Q: The target is the Transcription regulator PadR N-terminal domain-containing protein from Archaea.

Target sequence: MFVAMFVDIEHPHEHYKPYHHHPHHKDVEPPPLPPIRGLLSLAILCLIKQKPTYGSQVYQDLKEKFGLAAPRPLIYTLLRRLEKGGLVTSTWEIPESGPARRVYRITEEGLDILKDAAVKLREIIPLIEKIIKAIEEN

Starting minibinder: EEPRRIAVYEGDDYYVEVVEKDGNYYLLVAKDKDSDEAYVFKVKKEDVSDEANIEKAAYEILFLIEEE

Predicted structure:
């Protein structure tokens, strides 16, 4: 429902089930972590929005700015998906000396997705708070 | 200003992107397509489509790295 819907994390046929946005599709990639994976993708996109970003910077910045620890292979998988979806682009930076580095930049579509995600996330906050309260009650 | 991609050459243990920047041609050599760094090797324009020589150059570049 929320963030997962923006990155095409759910396969199309699974997405068309009646309000069944749960990742119970067995042939989907590893055990679905819809809220976490979608939020991780959004966090990555936020980092790239702030500045053009190297892949190695994403790993460090996720921990520093969001308190999120994710394996490097997952981060690169998400970066590839963001690029394939047109939310970021990457180019090589070729310095006068030393290695070239791949730099990710957010696209206009990526910016639009972030704007829409912020609206939808704010709409979910009261629901999350209600669920937390219900869990904590006796 | 930003490098323009000309071609991609990829094997089991190398990934080479050929780019043009400011009239110059470069091989960007890495272990795979997911690498965020690449070795830079300036080449002649006539060499950018010679796959056999590019593969040979990629091996030589990566071999030196592995030995180092």
């Amino acid at each position: 429902m929320f963030v997962a819907m923006f990155v095409d994390i759910e396969h199309p046929h699974e997405h068309y089930k009646p309000y069944h946005h749960h990742p119970h599709h067995k042939d989907v990639e590893p055990p679905p972590l819809p809220p976490i994976r979608g939020l991780l993708s959004l966090a990555i996109l936020c980092l790239i929005k702030q500045k053009p970003t190297y892949g190695s910077q994403v790993y460090q910045d996720l921990k520093e700015k969001f308190g999120l620890a994710a394996p490097r292979p997952l981060i690169y998988t998400l970066l590839r998906r963001l690029e394939k979806g047109g939310l970021v682009t990457s180019t090589w930076e070729i310095p006068e000396s030393g290695p070239a580095r791949r730099v990710y930049r957010i696209t206009e579509e990526g910016l639009d997705i972030l704007k829409d995600a912020a609206v939808k996330l704010r709409e979910i906050i009261p629901l999350i708070e209600k669920i937390i309260k219900a869990i904590e009650e006796n | 200003e930003e490098p323009r991609r000309i071609a991609v050459y990829e094997g089991d243990d190398y990934y080479v992107e050929v780019v043009e920047k400011d009239g110059n041609y470069y091989l960007l050599v890495a272990k795979d397509k997911d690498s965020d760094e690449a070795y830079v090797f300036k080449v002649k324009k006539e060499d950018v489509s010679d796959e056999a020589n590019i593969e040979k150059a990629a091996y030589e570049i990566l071999f030196l790295i592995e030995e180092e």

A: All structures and binding effects discussed here are computed, not measured.

Q: With the starting design as the reference, would you keep the binder mutations E2Y/P3S/D36Q or drop them?

A: Either way; predicted binding hardly shifts, so the reference stays. Binder Y2 trades a salt bridge with target R105 for a hydrogen bond and packing, while S3 bonds to the target's W92 backbone instead of touching I94. Binder Q36 loses aspartate's hydrogen bonds to target S56 and Y76, but lies against G55, S56, Y76 and Y104 and bonds to Y104. These exchanges may cancel out.

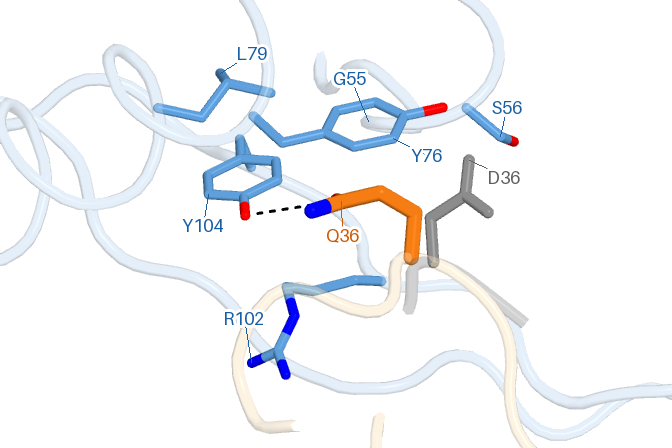
D36Q near target S56, Y76, R102 and Y104, with the old side chain gray, the new one orange and target residues blue. Each close-up shows one of several predicted models, with close polar atoms joined by dashes; the description keeps to bonds found in a majority of the models.

Q: How would you tag E17Q/L28M/A38L: better, worse or tie?

A: Worse, by a large predicted margin. In the reference, all three binder positions touch target W92, and E17 also hydrogen-bonds to it. The variant cannot be placed reliably on the target, so its contacts are unknown. Leucine in place of a small alanine may crowd the tryptophan, though this step doesn't separate the three mutations.

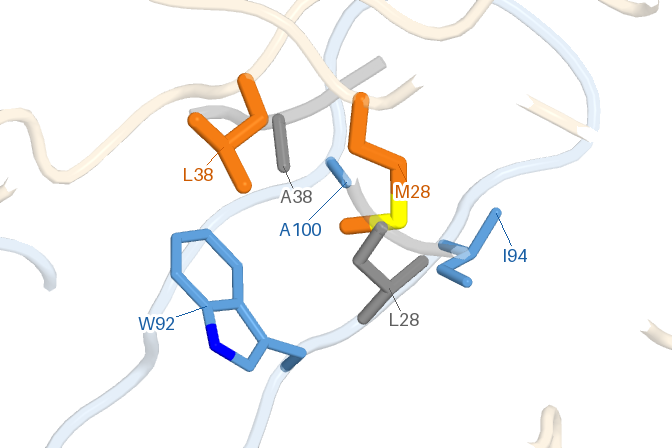
A38L and L28M beside target W92, I94 and A100.

Q: Does L28M/D34Y/D36Y/A38Y hurt binding?

A: Yes, the prediction is that it hurts badly, and no dependable binding arrangement emerges. Binder D34 originally forms a salt bridge with target R80, and D36 bonds to target S56 and Y76. Tyrosines remove both charges and add bulk. As in the previous step, binder L28 is replaced and A38 enlarged, so crowding at target W92 is again plausible.

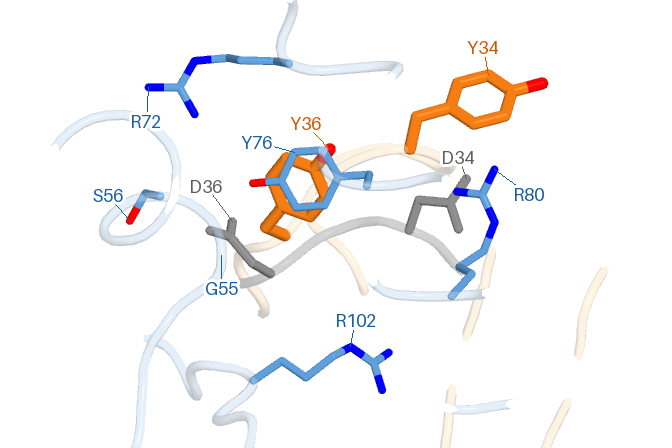
D36Y and D34Y laid onto the reference's pose, near target S56, Y76, R80 and R102.

Q: I'm thinking about P3G/Y15D/K33Q/E37V. Is it worth it?

A: Probably not; binding is predicted to fall. In the reference, binder P3 touches target I94, Y15 grazes target R102, and K33 bonds to that arginine through its backbone. Binder E37 rests on target P99 and pairs with R101, a salt bridge valine cannot make. The variant's placement is too uncertain to show which change matters.

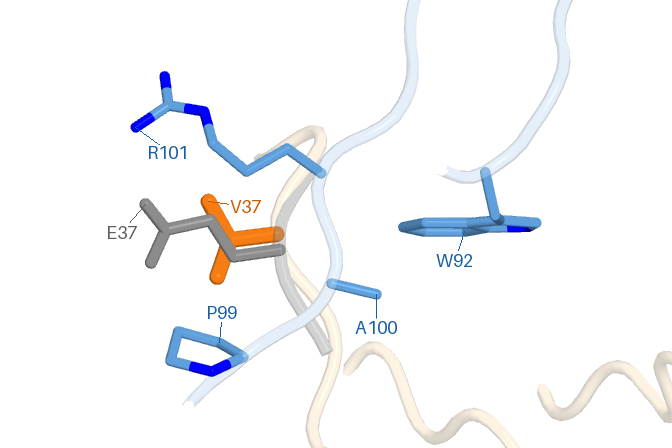
E37V with target W92, P99, A100 and R101.

Q: Would you label E2L/D36Q/V40A a gain, a loss or neutral?

A: A predicted loss, with no trustworthy picture of the new contacts. Leucine cannot keep binder E2's salt bridge to target R105, and alanine trims binder V40, which covers target I94, P99 and A100. Since D36Q also appears in the earlier tie, suspicion leans toward the other two mutations.

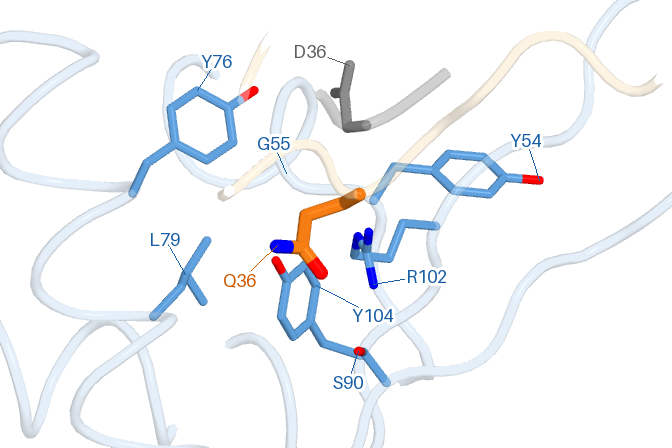
D36Q laid onto the reference's pose, near target G55, Y76, R102 and Y104.

Q: Is P3S/D34N/D36Q worse at binding than the reference?

A: No, it's predicted to be better, and it becomes the reference. Binder S3 bonds to the backbone of target W92, and N34 stays against target R80 without the salt bridge. The longer Q36 reaches target G55 and Y104 while keeping its backbone bond to R102. The binder also shifts, and its K21 bonds to the target's I94 backbone. This variant differs from the first step's tie only in having N34 and retaining E2, so the advantage seems to involve one or both.

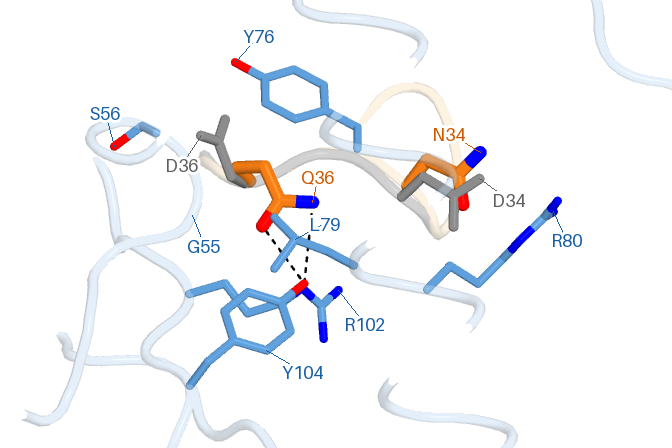
D36Q and D34N near target Y76, R80, R102 and Y104, with the old binder laid onto the new pose.

Q: Would you keep D13Y/S35E/F41W/E68F or drop it?

A: Drop it; predicted binding suffers greatly, and the binder has no clear placement. In the reference, binder D13 and E68 make no lasting target contact, F41 only brushes target I9, and S35 bonds to target R102 through its backbone. All four side chains grow, but the old contacts don't explain so large a loss.

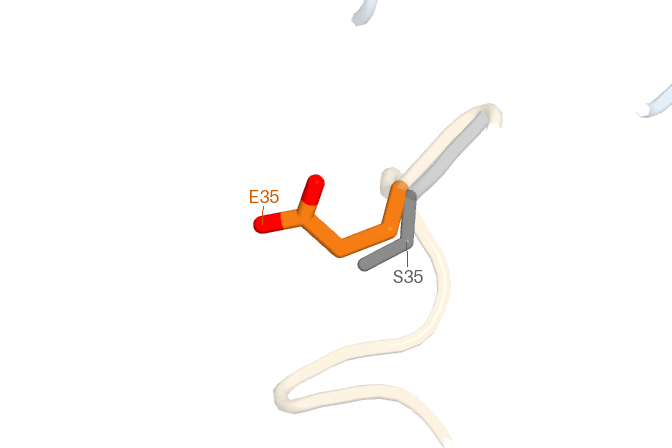
S35E, with no target residue close enough to be drawn.

Q: Better, worse or tie for L27F/L28Y/E60D?

A: Far worse in the prediction, with no reliable complex to inspect. Binder L28, on the third strand, sits against target W92, I94 and A100, where a larger, more polar tyrosine may fit poorly. Binder L27 has no steady target contact, and E60 in the helix touches target V3; changing either could also contribute.

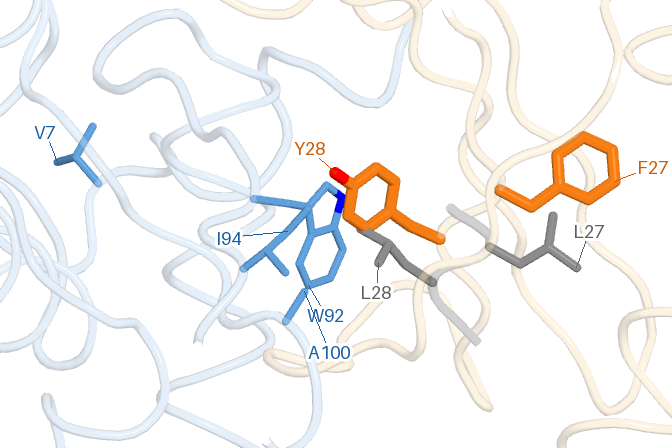
L28Y and L27F with target V7, W92, I94 and A100.

Q: Does V43A/I65V/E66N hurt binding?

A: No, predicted binding is essentially unchanged, and the reference stays. Binder V43 and I65 only graze target F6 and E14, respectively, and E66 has no regular partner. The binder shifts, and none of the replacements holds a contact, which suggests these side chains contribute little.

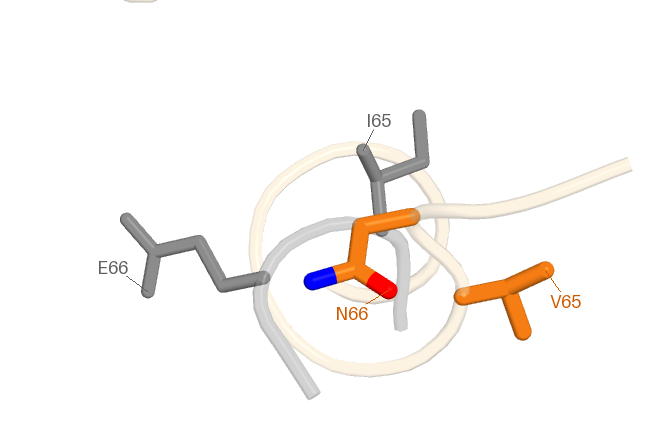
I65V and E66N, with the old binder laid onto the new pose and no target residue near enough to draw.

Q: What about E2Y/K21L/A30M? Is that worth making?

A: Probably, yes. A large gain is predicted, and this becomes the reference. Binder positions 2 and 30 have no steady contacts just before this step; now Y2 lies against target T91 and R105, and M30 against target W92. Binder L21 replaces lysine's hydrogen bond with packing on target I94. As the binder shifts, its E17 gains a salt bridge to target R102, its R5 leaves that arginine, and its L28 loses target I94 and A100. Better nonpolar coverage and charge pairing may both help, but no mutation earns the credit alone.

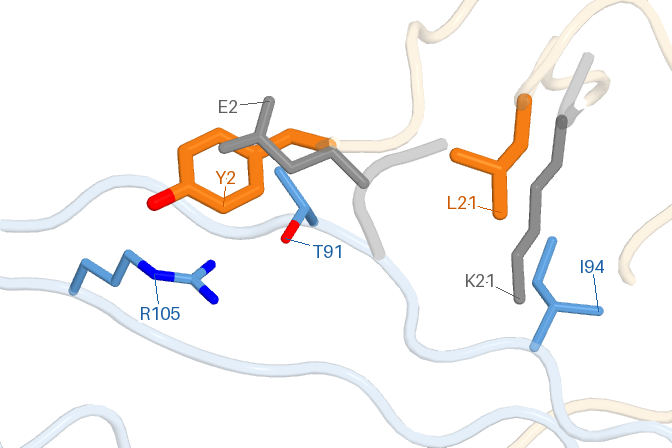
E2Y and K21L with target T91, I94 and R105.

Q: Gain, loss or neutral for D13G/K33E/S35A/I61A?

A: A predicted gain, and all four carry forward into the reference. Binder E33 keeps a backbone bond to target R80, and its reversed charge adds a salt bridge with target K84. Binder A35 preserves the backbone bond to target R102, and N34 gains packing on target R80. Binder positions 13 and 61 have no steady target contact before or after. The new bridge is a plausible cause, though it isn't tested alone.

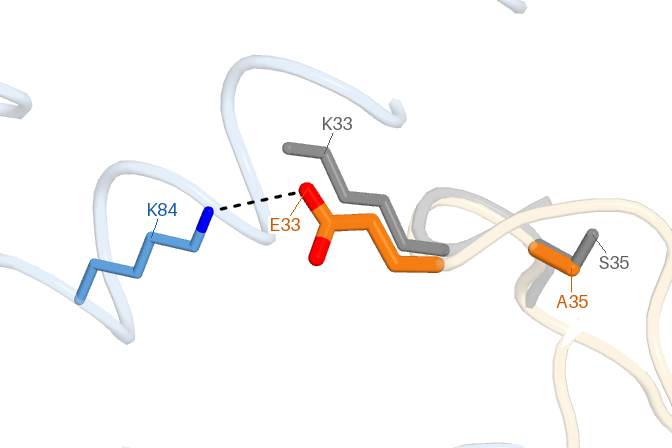
K33E and S35A with target K84.

Q: Is S3A/R5L/A35S/E55Q worse than this reference?

A: Yes, it's predicted to be worse. Without serine's hydroxyl, binder position 3 loses its bond to the target's W92 backbone and only skims I94. Binder L21 also comes off I94. R5L removes a positive charge near target R80, but any relief appears insufficient. Binder S35 keeps the same backbone bond, and position 55 still has no target partner.

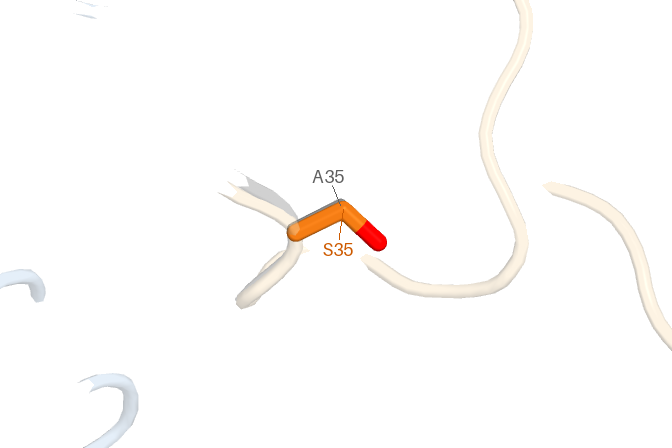
A35S, with no target residue within drawing distance.

Q: Should I keep or drop Y2R/N34D/V40A?

A: Drop it; binding is expected to suffer. Binder R2 puts a positive charge beside target R105, where tyrosine offers a hydrogen bond. Binder D34 gives up asparagine's packing on target Y76 and R80 and its bond to T77, while A40 scarcely reaches target I94 and A100. Binder D34 and E33 both gain salt bridges to R80, so extra charge pairs apparently don't cover the cost.

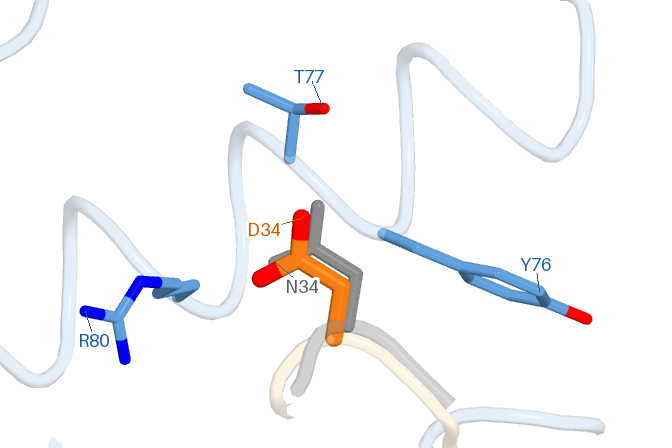
N34D beside target Y76, T77 and R80.

Q: Which tag fits Y2V/S3N/R5D/E17N: better, worse or tie?

A: Worse, and the predicted drop is large. Binder V2 loses target T91 and R105. The shorter, neutral N17 hardly reaches target W92 and R102, giving up glutamate's hydrogen bond and salt bridge, and binder L21 leaves target I94. Binder N3 still bonds to the W92 backbone and D5 has no steady contact, so positions 2 and 17 look the likelier causes.

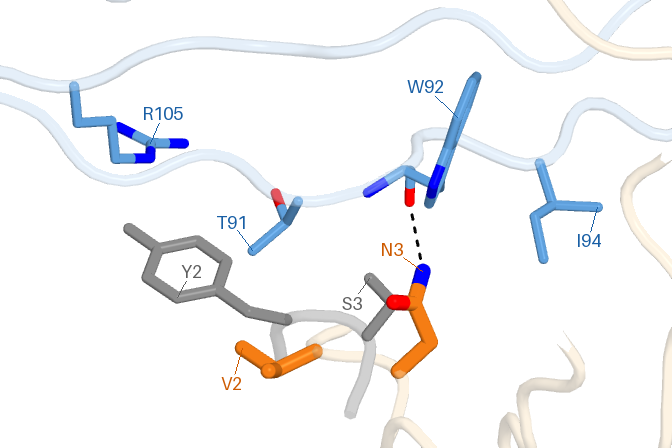
S3N and Y2V with target T91, W92, I94 and R105.

Q: Does E1S/E55L/A58G hurt binding?

A: Yes, it hurts predicted binding. None of these binder positions, at the N-terminus and in the helix, holds a target contact before or after. Elsewhere, binder V40 gains target P99, but binder E17 and E33 lose their salt bridges to target R102 and K84. Glycine might loosen the helix, though the contacts don't establish a cause.

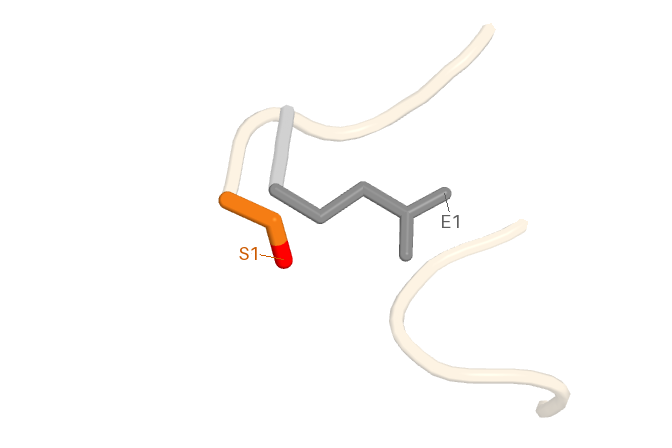
E1S, with no target residue near enough to show.

Q: I'm considering Y2E/N34D/Q36E. Is it worth it?

A: Probably not; binding is predicted to fall sharply. Binder E2 forms a salt bridge with target R105, but D34 loses target Y76 and T77. Binder E36 keeps most of glutamine's contacts, although it and E37 both lose target S56. Two more negative charges in an already acidic loop may repel their neighbours and be costly to shield from water.

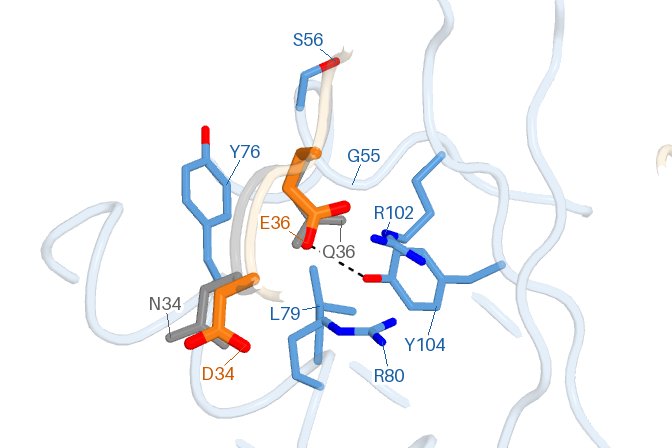
Q36E and N34D near target S56, Y76, R80, R102 and Y104.

Q: Is R5K/N34F/A35E/V40L a gain, a loss or neutral?

A: A large predicted loss. Binder F34 touches target T77 and R80 but cannot make asparagine's hydrogen bond, and L40 retains target I94 while losing A100. Binder E35 keeps its backbone bond, K5 has no steady contact, and E17 no longer packs against target W92. The bulkier side chains may disturb a close fit.

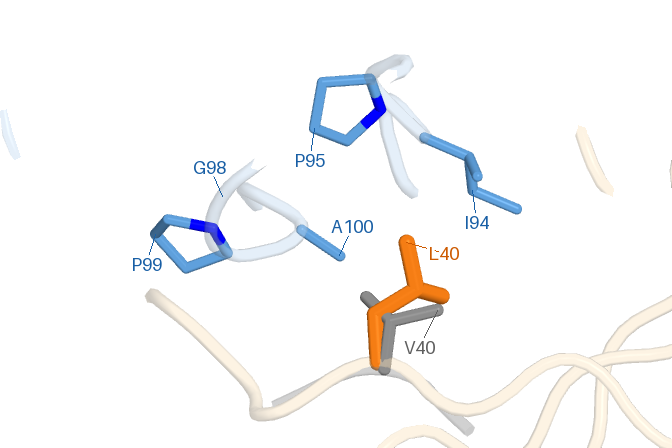
V40L with target I94, P95, G98, P99 and A100.

Q: Which design is best overall?

A: The reference carrying E2Y/P3S/D13G/K21L/A30M/K33E/D34N/S35A/D36Q/I61A. It is predicted to bind far better than the start, with a confidently modelled interface.

Its sequence: EYSRRIAVYEGDGYYVEVVELDGNYYLLVMKDENAQEAYVFKVKKEDVSDEANIEKAAYEALFLIEEE

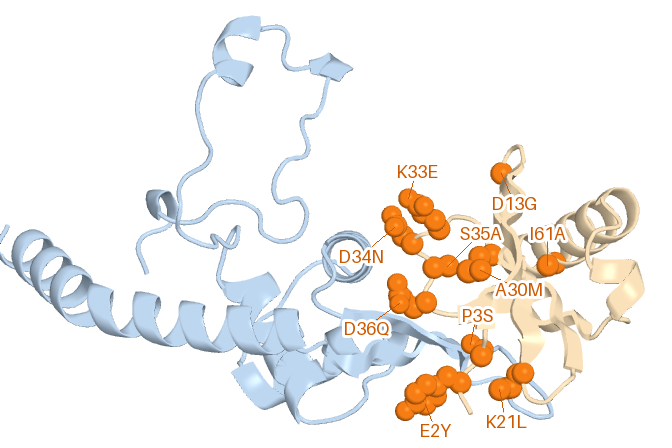
The whole final complex, with the target pale blue, the binder pale orange and side chains that differ from the start as orange spheres.

Q: So what does this target want from a binder?

A: The predictions favor a closely fitted, mostly nonpolar sheet surface: binder L28, M30 and a small A38 against target W92, and binder L21, Y26 and V40 against target I94. Around it, they favor binder Y2 on target T91 and R105, a hydrogen-bonding S3 at the W92 backbone, and an acidic E17 long enough to reach target W92 and R102.

In the binder's loop, they favor E33 opposite target K84, a small residue at 35, and neutral amides at 34 and 36, which bond to target T77 and Y104. The backbones of binder Q36 and A38 pair with those of target R102 and A100.

They disfavor bulk at binder position 38, replacing L28 or V40, arginine at 2 beside target R105, and acids at 34 through 36. Because the mutations come in groups, each single-position preference remains an inference.